The target is citrate lyase holo-[acyl-carrier protein] synthase, from a bacterium of the Terrabacteria group. The site we are looking at combines a helix bearing exposed leucines, neighbouring loops, and a patch rich in lysine and arginine.

Here is the target: MFKLSVLDGPQVDLGQMLAAKDARMTKEYDWLKANPDTTLLHVTLRIPGPVKTGKRVVTVFTAAMQALQDQLQPNVQGMQIESLPTGPEAYLAVHMDPVSLKRRMIGFEQQQRFCDLLDLDVVTLQGEELHQVSRTDFKLPPRACLVCGGDAKACARSRRHGLPEVQAAVEAIIKEGWTTHG

And here is our starting design, a helical minibinder of 94 residues: GEDSDDVLDSDEMEEYMYLMWLLNRHIDDFLKLIAEPEVDLEKVKWHRRLYDMFRRYLRDAYRKKPAKIVKELMERLEEFRVILEDFERRYGLQ

A model of the two together, with the target as the first chain:
């Protein structure tokens, strides 16, 4: 039995994925133009396979983004959460230098198991060009594989785990959800 | 010097691996399409638009982070371009 109860959104194809990636670049640019002197935090989820979202996915993501917003106050100038067929996304304009913000996001990644699914991009506009602060600029150990705990990049490159196994790990994380204080 | 995946984090690497899988399916679907006795030319135009989007995305991605997997995607997409343009020329499309 391989039915995934929490990944109950639509299947998305290559065209939808590419259109979403193109739209993200446009939105990142628009956010930074509308919010000068901020750094943009763009949050997406790492969900493997053709189904990228679901009812519980959106609920847990929203709770995580509210916690993130609260932890970054008073530096958050604006936030928008979007529920898309390609997965939920969030945009936060933050009054914080990009390196400090990235360091804060690396810390946030460690707070709860749901954070293992988050992709927290720190983006700036330098002239007319988008720039992203890379995790590798901080010489951190690789993120752990959701299935085995080993190097996630090596597991992905080698396809060490099959899609059903990775999806089961993701489902468990989403079912666990987001824990609020108290 | 040399392109490396060290510039990517695990999220980026996983995404590019998935895009490679999708690209291969897209190519297989196109090969099936043009093998039909009567080729649906609107579907060929859809594959052309998809190619144009993908080329634009990969070119920008490589410019920002010249990763090996992105170069591999570009090379695979170039293989598709040859197939697509050969079909378009032979059958009078654009």
């Amino acid at each position: 039995m391989f039915k995934l109860s929490v990944l109950d959104g639509p299947q998305v194809d290559l065209g939808q994925m590419l259109a979403a990636k193109d739209a993200r670049m446009t939105k990142e640019y628009d956010w930074l133009k509308a919010n000068p002197d901020t750094t943009l935090l763009h949050v997406t989820l790492r969900i493997p396979g053709p189904v990228k979202t679901g009812k519980r996915v959106v609920t847990v993501f929203t709770a995580a983004m509210q916690a993130l917003q609260d932890q970054l106050q008073p530096n958050v100038q604006g936030m928008q959460i979007e529920s898309l067929p390609t997965g939920p996304e969030a945009y936060l304009a933050v009054h914080m230098d990009p390196v400090s913000l990235k360091r804060r996001m690396i810390g946030f990644e460690q707070q709860q198991r749901f954070c293992d699914l988050l992709d927290l991009d720190v983006v700036t506009l330098q002239g007319e060009e988008l720039h992203q602060v890379s995790r590798t600029d901080f010489k951190l150990p690789p993120r752990a594989c959701l299935v085995c705990g080993g190097d996630a990049k090596a597991c992905a490159r080698s396809r060490r785990h099959g899609l059903p196994e990775v999806q089961a790990a993701v489902e468990a994380i989403i079912k666990e959800g987001w824990t609020t204080h108290g | 010097g040399e392109d490396s995946d060290d510039v990517l984090d695990s999220d980026e690497m996983e995404e590019y691996m998935y895009l490679m899988w999708l690209l291969n399916r897209h190519i297989d679907d196109f090969l099936k399409l043009i093998a039909e006795p009567e080729v649906d030319l609107e579907k060929v135009k859809w594959h052309r638009r998809l190619y144009d989007m993908f080329r634009r995305y990969l070119r920008d991605a490589y410019r920002k982070k010249p990763a090996k997997i992105v170069k591999e995607l570009m090379e695979r997409l170039e293989e598709f371009r040859v197939i697509l343009e050969d079909f378009e020329r032979r059958y009078g499309l654009q």

All the structures and binding effects that follow are computed predictions, not laboratory measurements. Every edit is to the binder, and each variant is built on and compared with the current lead, the best design so far.

## Variant 1: position 54

Isoleucine in place of Phe54 is predicted to be harmless. Either side chain reaches from the binder's second helix to target Leu14 and Leu18, suggesting that a ring is optional. With no clear gain, we keep phenylalanine.

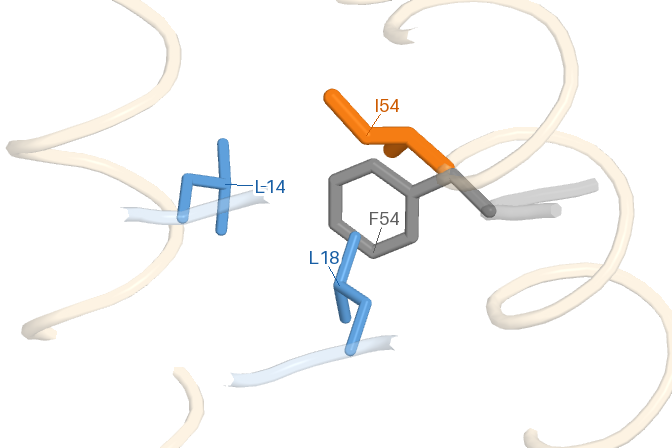
Isoleucine (orange) in place of Phe54 (gray), with target Leu14 and Leu18 in blue. Dashes in these pictures mark polar contacts in a single prediction; some don't hold up in repeat predictions, and the text doesn't count them.

## Variant 2: positions 12 and 19

Tyrosine in place of Glu12, with asparagine in place of Leu19, is inferior by the score. In the current lead's first helix, Glu12 has no lasting contact, while Leu19 rests against target Lys21. The variant cannot be placed reliably on the target, and we cannot blame either edit alone.

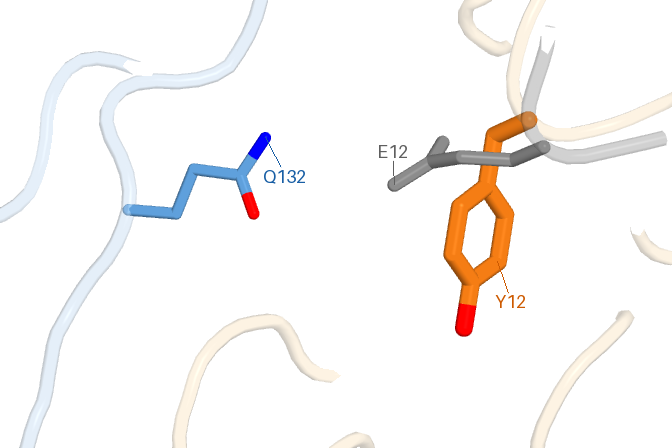
Tyrosine in place of Glu12, with target Gln132.

## Variant 3: position 50

Arginine in place of Leu50 is predicted to be harmful. The leucine, on the second helix, meets target Leu14 and Leu18. A long, charged side chain probably suits that greasy surface poorly, though the new arrangement is uncertain.

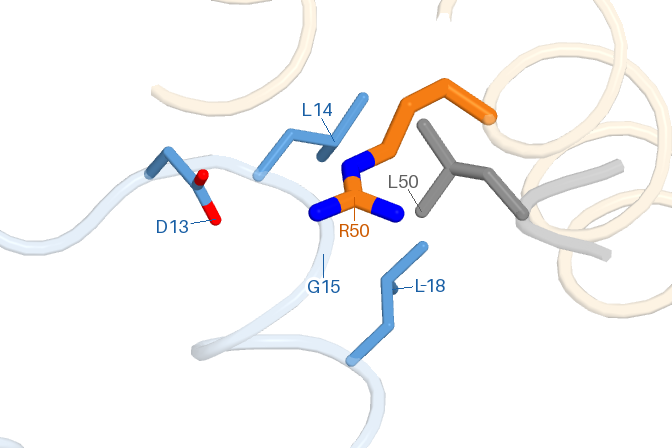
Arginine in place of Leu50, with target Asp13, Leu14, Gly15 and Leu18.

## Variant 4: position 50

Tyrosine in place of Leu50 is inferior by the score. No dependable binding geometry emerges, but the ring may be too bulky for the space beside the two target leucines.

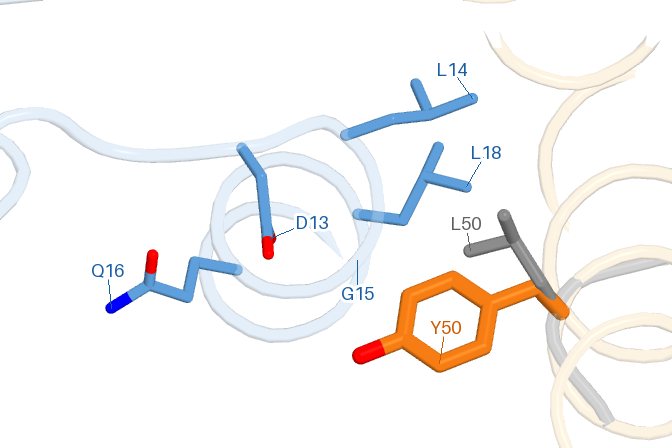
Tyrosine in place of Leu50, overlaid on the earlier design's pose, with target Leu14, Gly15 and Leu18.

## Variant 5: positions 23 and 50

Phenylalanine in place of both Leu23 and Leu50 is predicted to be harmful. Leu23, on the first helix, only grazes target Leu14, and where the new rings sit is unclear. Crowding at position 50 would fit, but the two edits are not separated.

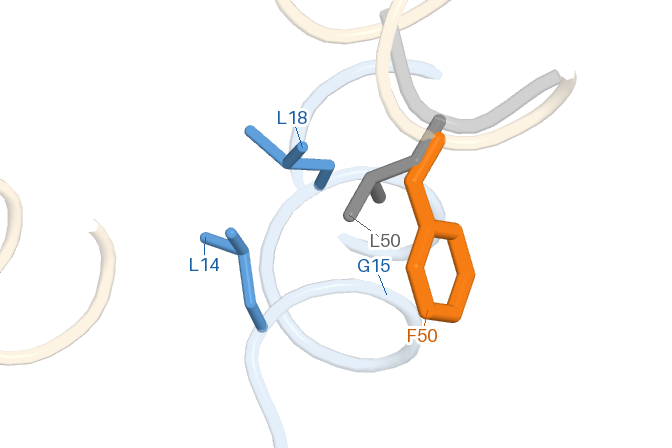
Phenylalanine in place of Leu50, with target Leu14, Gly15 and Leu18.

## Variant 6: positions 57 and 64

With arginine in place of both Tyr57 and Lys64, the design is inferior by the score. On the second helix, Tyr57 lies against target Leu18 and Lys21, while Lys64 brushes target Met25. Positive charge near that target lysine may be unwelcome, although paired edits and an unreliable complex leave this open.

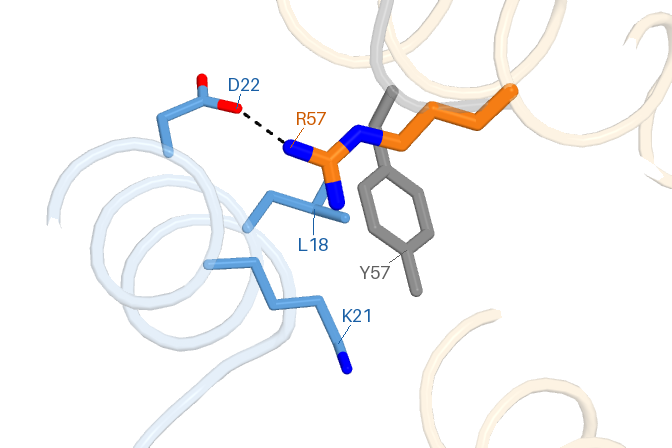
Arginine in place of Tyr57, with target Leu18, Lys21 and Asp22.

## Variant 7: position 57

Tryptophan in place of Tyr57 is predicted to be helpful, and it enters the current lead. Both rings contact target Leu18 and Lys21, so the contacts alone do not explain the gain.

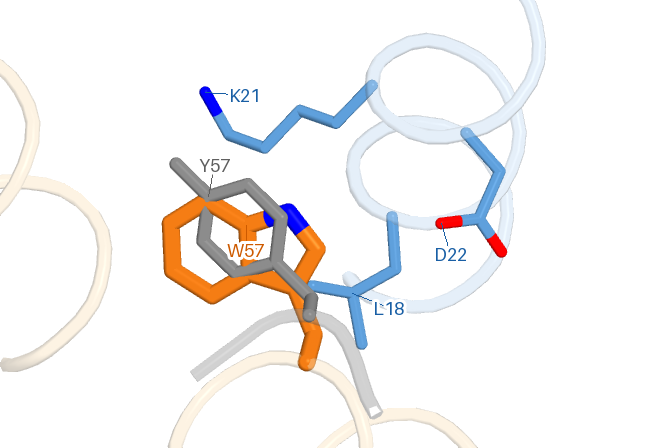
Tryptophan in place of Tyr57, with target Leu18, Lys21 and Asp22.

## Variant 8: position 53

Threonine in place of Met53 is about level by the score. This second-helix position still touches target Leu18. Elsewhere, binder Glu14 picks up target Ala156 and binder Trp57 loses target Leu18, perhaps an even trade. Methionine stays.

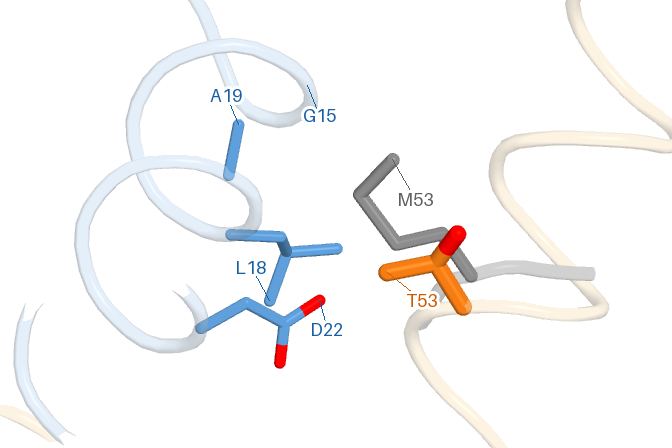
Threonine in place of Met53, with target Gly15, Leu18, Ala19 and Asp22.

## Variant 9: position 54

Methionine in place of Phe54 is predicted to be harmless. It keeps target Leu18 but gives up target Leu14, again suggesting some latitude among nonpolar side chains. The current lead is unchanged.

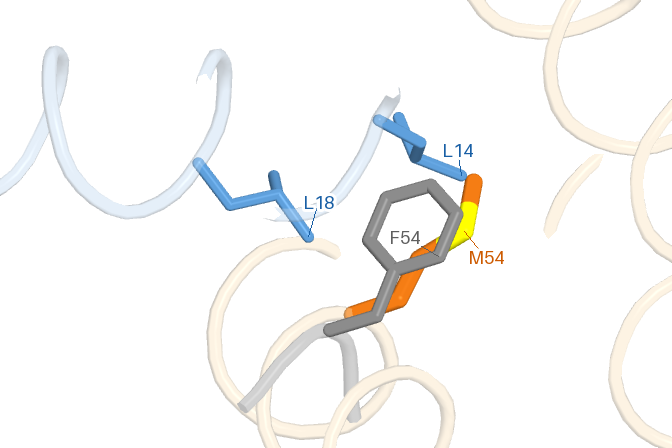
Methionine in place of Phe54, with target Leu14 and Leu18.

## Variant 10: positions 54 and 69

Tyrosine in place of Phe54, together with valine in place of Ile69, is inferior by the score. Tyrosine retains both target leucines, and the valine, on the third helix, gains contact with target Arg157. Burying a hydroxyl among leucines may be costly, but either edit could be responsible.

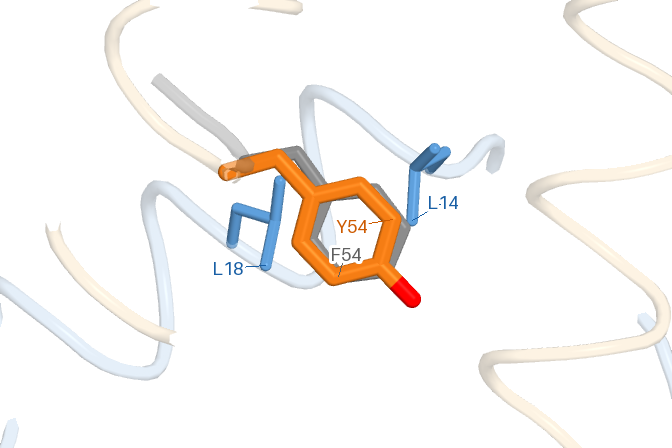
Tyrosine in place of Phe54, with target Leu14 and Leu18.

## Variant 11: position 8

Aspartate in place of Leu8 is predicted to be harmful. This loop position loses its backbone hydrogen bond to target Lys153, and binder Met17 loses contact with target Arg159. Since aspartate has the same backbone atoms, the edit probably shifts the loop.

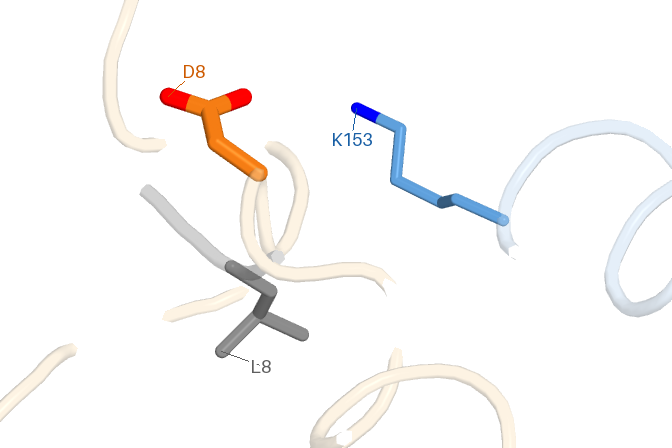
Aspartate in place of Leu8, with target Lys153 and the old binder overlaid on the new pose.

## Variant 12: position 22

Phenylalanine in place of Leu22 is far superior by the score. From the first helix, leucine reaches only target Leu14. The ring adds target Val12, Asp13, Met17, Pro50 and Lys52, apparently filling a pocket between the target's helix and loops. Among other shifts, binder Trp21 now meets target Pro50, and binder Leu23 settles against target Leu14. We carry this edit forward.

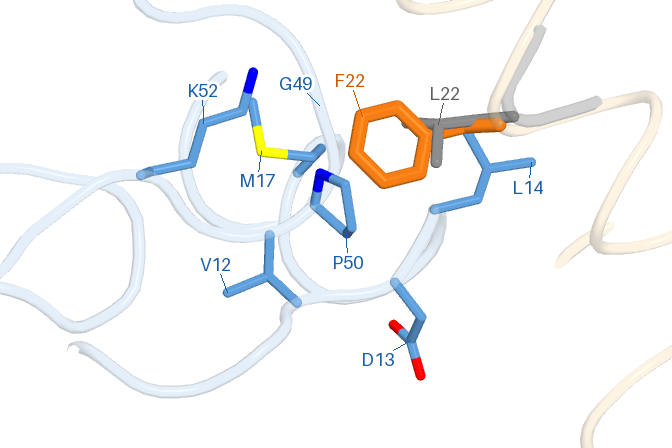
Phenylalanine in place of Leu22, with target Val12, Asp13, Leu14, Met17, Gly49, Pro50 and Lys52.

## Variant 13: position 5

Glutamine in place of Asp5 is predicted to be very harmful. This loop position keeps its backbone hydrogen bond to target Lys153, but the neutral amide loses the salt bridge to target Arg157. One variant cannot establish that as the cause.

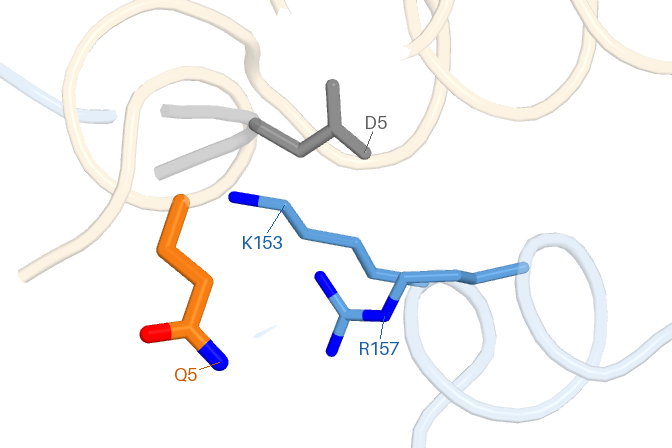
Glutamine in place of Asp5, with target Lys153 and Arg157.

## Variant 14: position 18

Aspartate in place of Tyr18 is superior by the score. On the first helix, it preserves tyrosine's contact with target Pro48, and adds a hydrogen bond to the backbone of target Gly49 and a salt bridge to target Lys52. A short carboxylate seems well matched to this loop, and it joins the current lead.

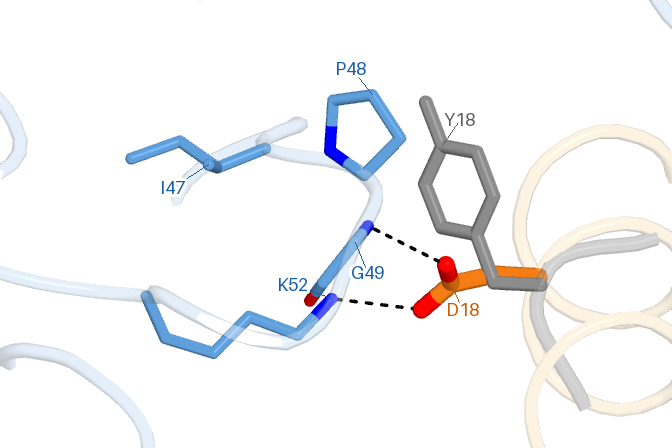
Aspartate in place of Tyr18, with target Ile47, Pro48, Gly49 and Lys52.

## Variant 15: position 5

Isoleucine in place of Asp5 is predicted to be harmless. Yet both the hydrogen bond to target Lys153 and the salt bridge to target Arg157 disappear. The bridge looks dispensable, at least in this background, so the contacts leave glutamine's large penalty unexplained. We retain aspartate.

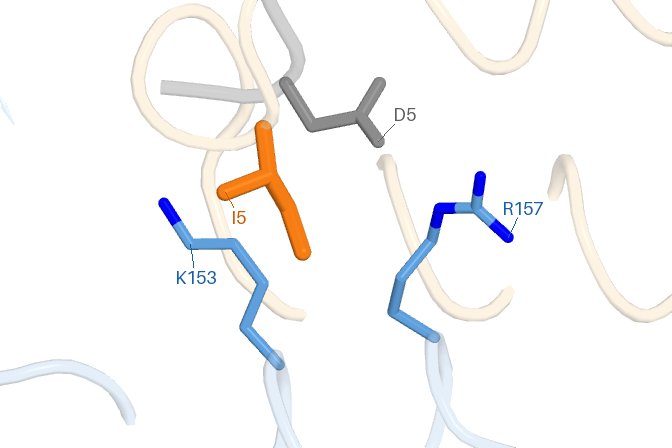
Isoleucine in place of Asp5, with target Lys153 and Arg157.

## Variant 16: positions 5 and 54

Asparagine in place of Asp5, plus leucine in place of Phe54, leaves the score about the same. Asparagine keeps the backbone bond to target Lys153 without the salt bridge, and leucine holds target Leu18 but not Leu14. Neither edit is carried forward.

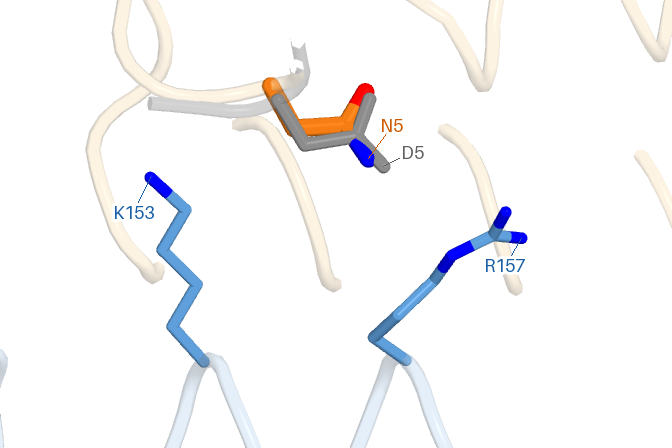
Asparagine in place of Asp5, with target Lys153 and Arg157.

## Variant 17: positions 50 and 57

Valine in place of Leu50, with tyrosine in place of Trp57, is predicted to be helpful. In the current lead, Leu50 touches only target Gly15, and Trp57 only target Lys21. Valine adds target Leu14, and tyrosine regains target Leu18. Tryptophan was favored earlier, so a smaller residue at 50 may let the helix seat differently, but neither edit earns the credit alone. Both are kept.

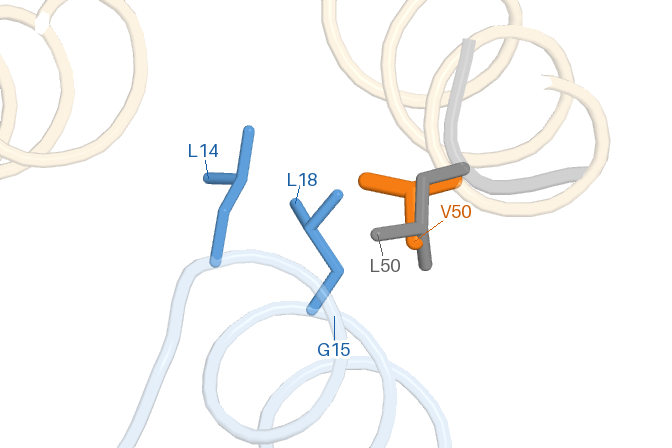
Valine in place of Leu50, with target Leu14, Gly15 and Leu18.

## What the predictions favor

That last variant is the best overall, far superior to the start by the score. It differs from the start by Asp18, Phe22 and Val50.

Its sequence is: GEDSDDVLDSDEMEEYMDLMWFLNRHIDDFLKLIAEPEVDLEKVKWHRRVYDMFRRYLRDAYRKKPAKIVKELMERLEEFRVILEDFERRYGLQ

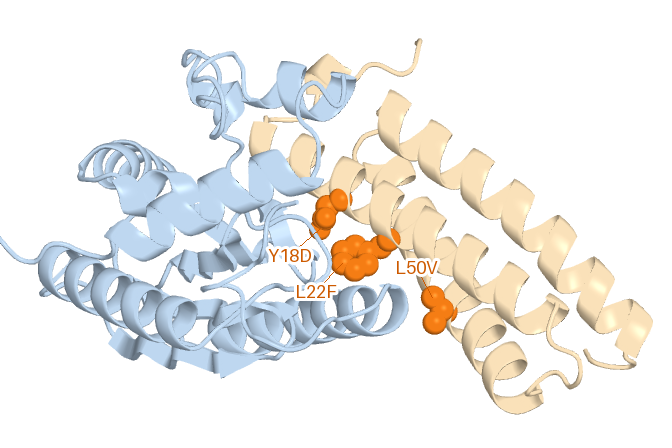
The final complex, with the target pale blue, the binder pale orange, and side chains that differ from the start as orange spheres.

So what does this target want? Above all, the predictions favor phenylalanine at binder position 22, between target Leu14 and Pro50, supported by aspartate at 18 facing target Gly49 and Lys52.

Along target Leu14 and Leu18, they favor a largely nonpolar binder face: a compact aliphatic residue at 50, a hydrophobic one at 54 and an aromatic one at 57, with methionine or threonine tolerated at 53. Binder Asp11, Glu14, Glu15 and Glu72 form salt bridges with the target's basic residues, though no variant tests them.

The predictions argue against arginine or a bulky ring at 50, aspartate at 8, and glutamine at 5. In the binder's opening loop, Asp5 and Leu8 remain the choices with the best computed support.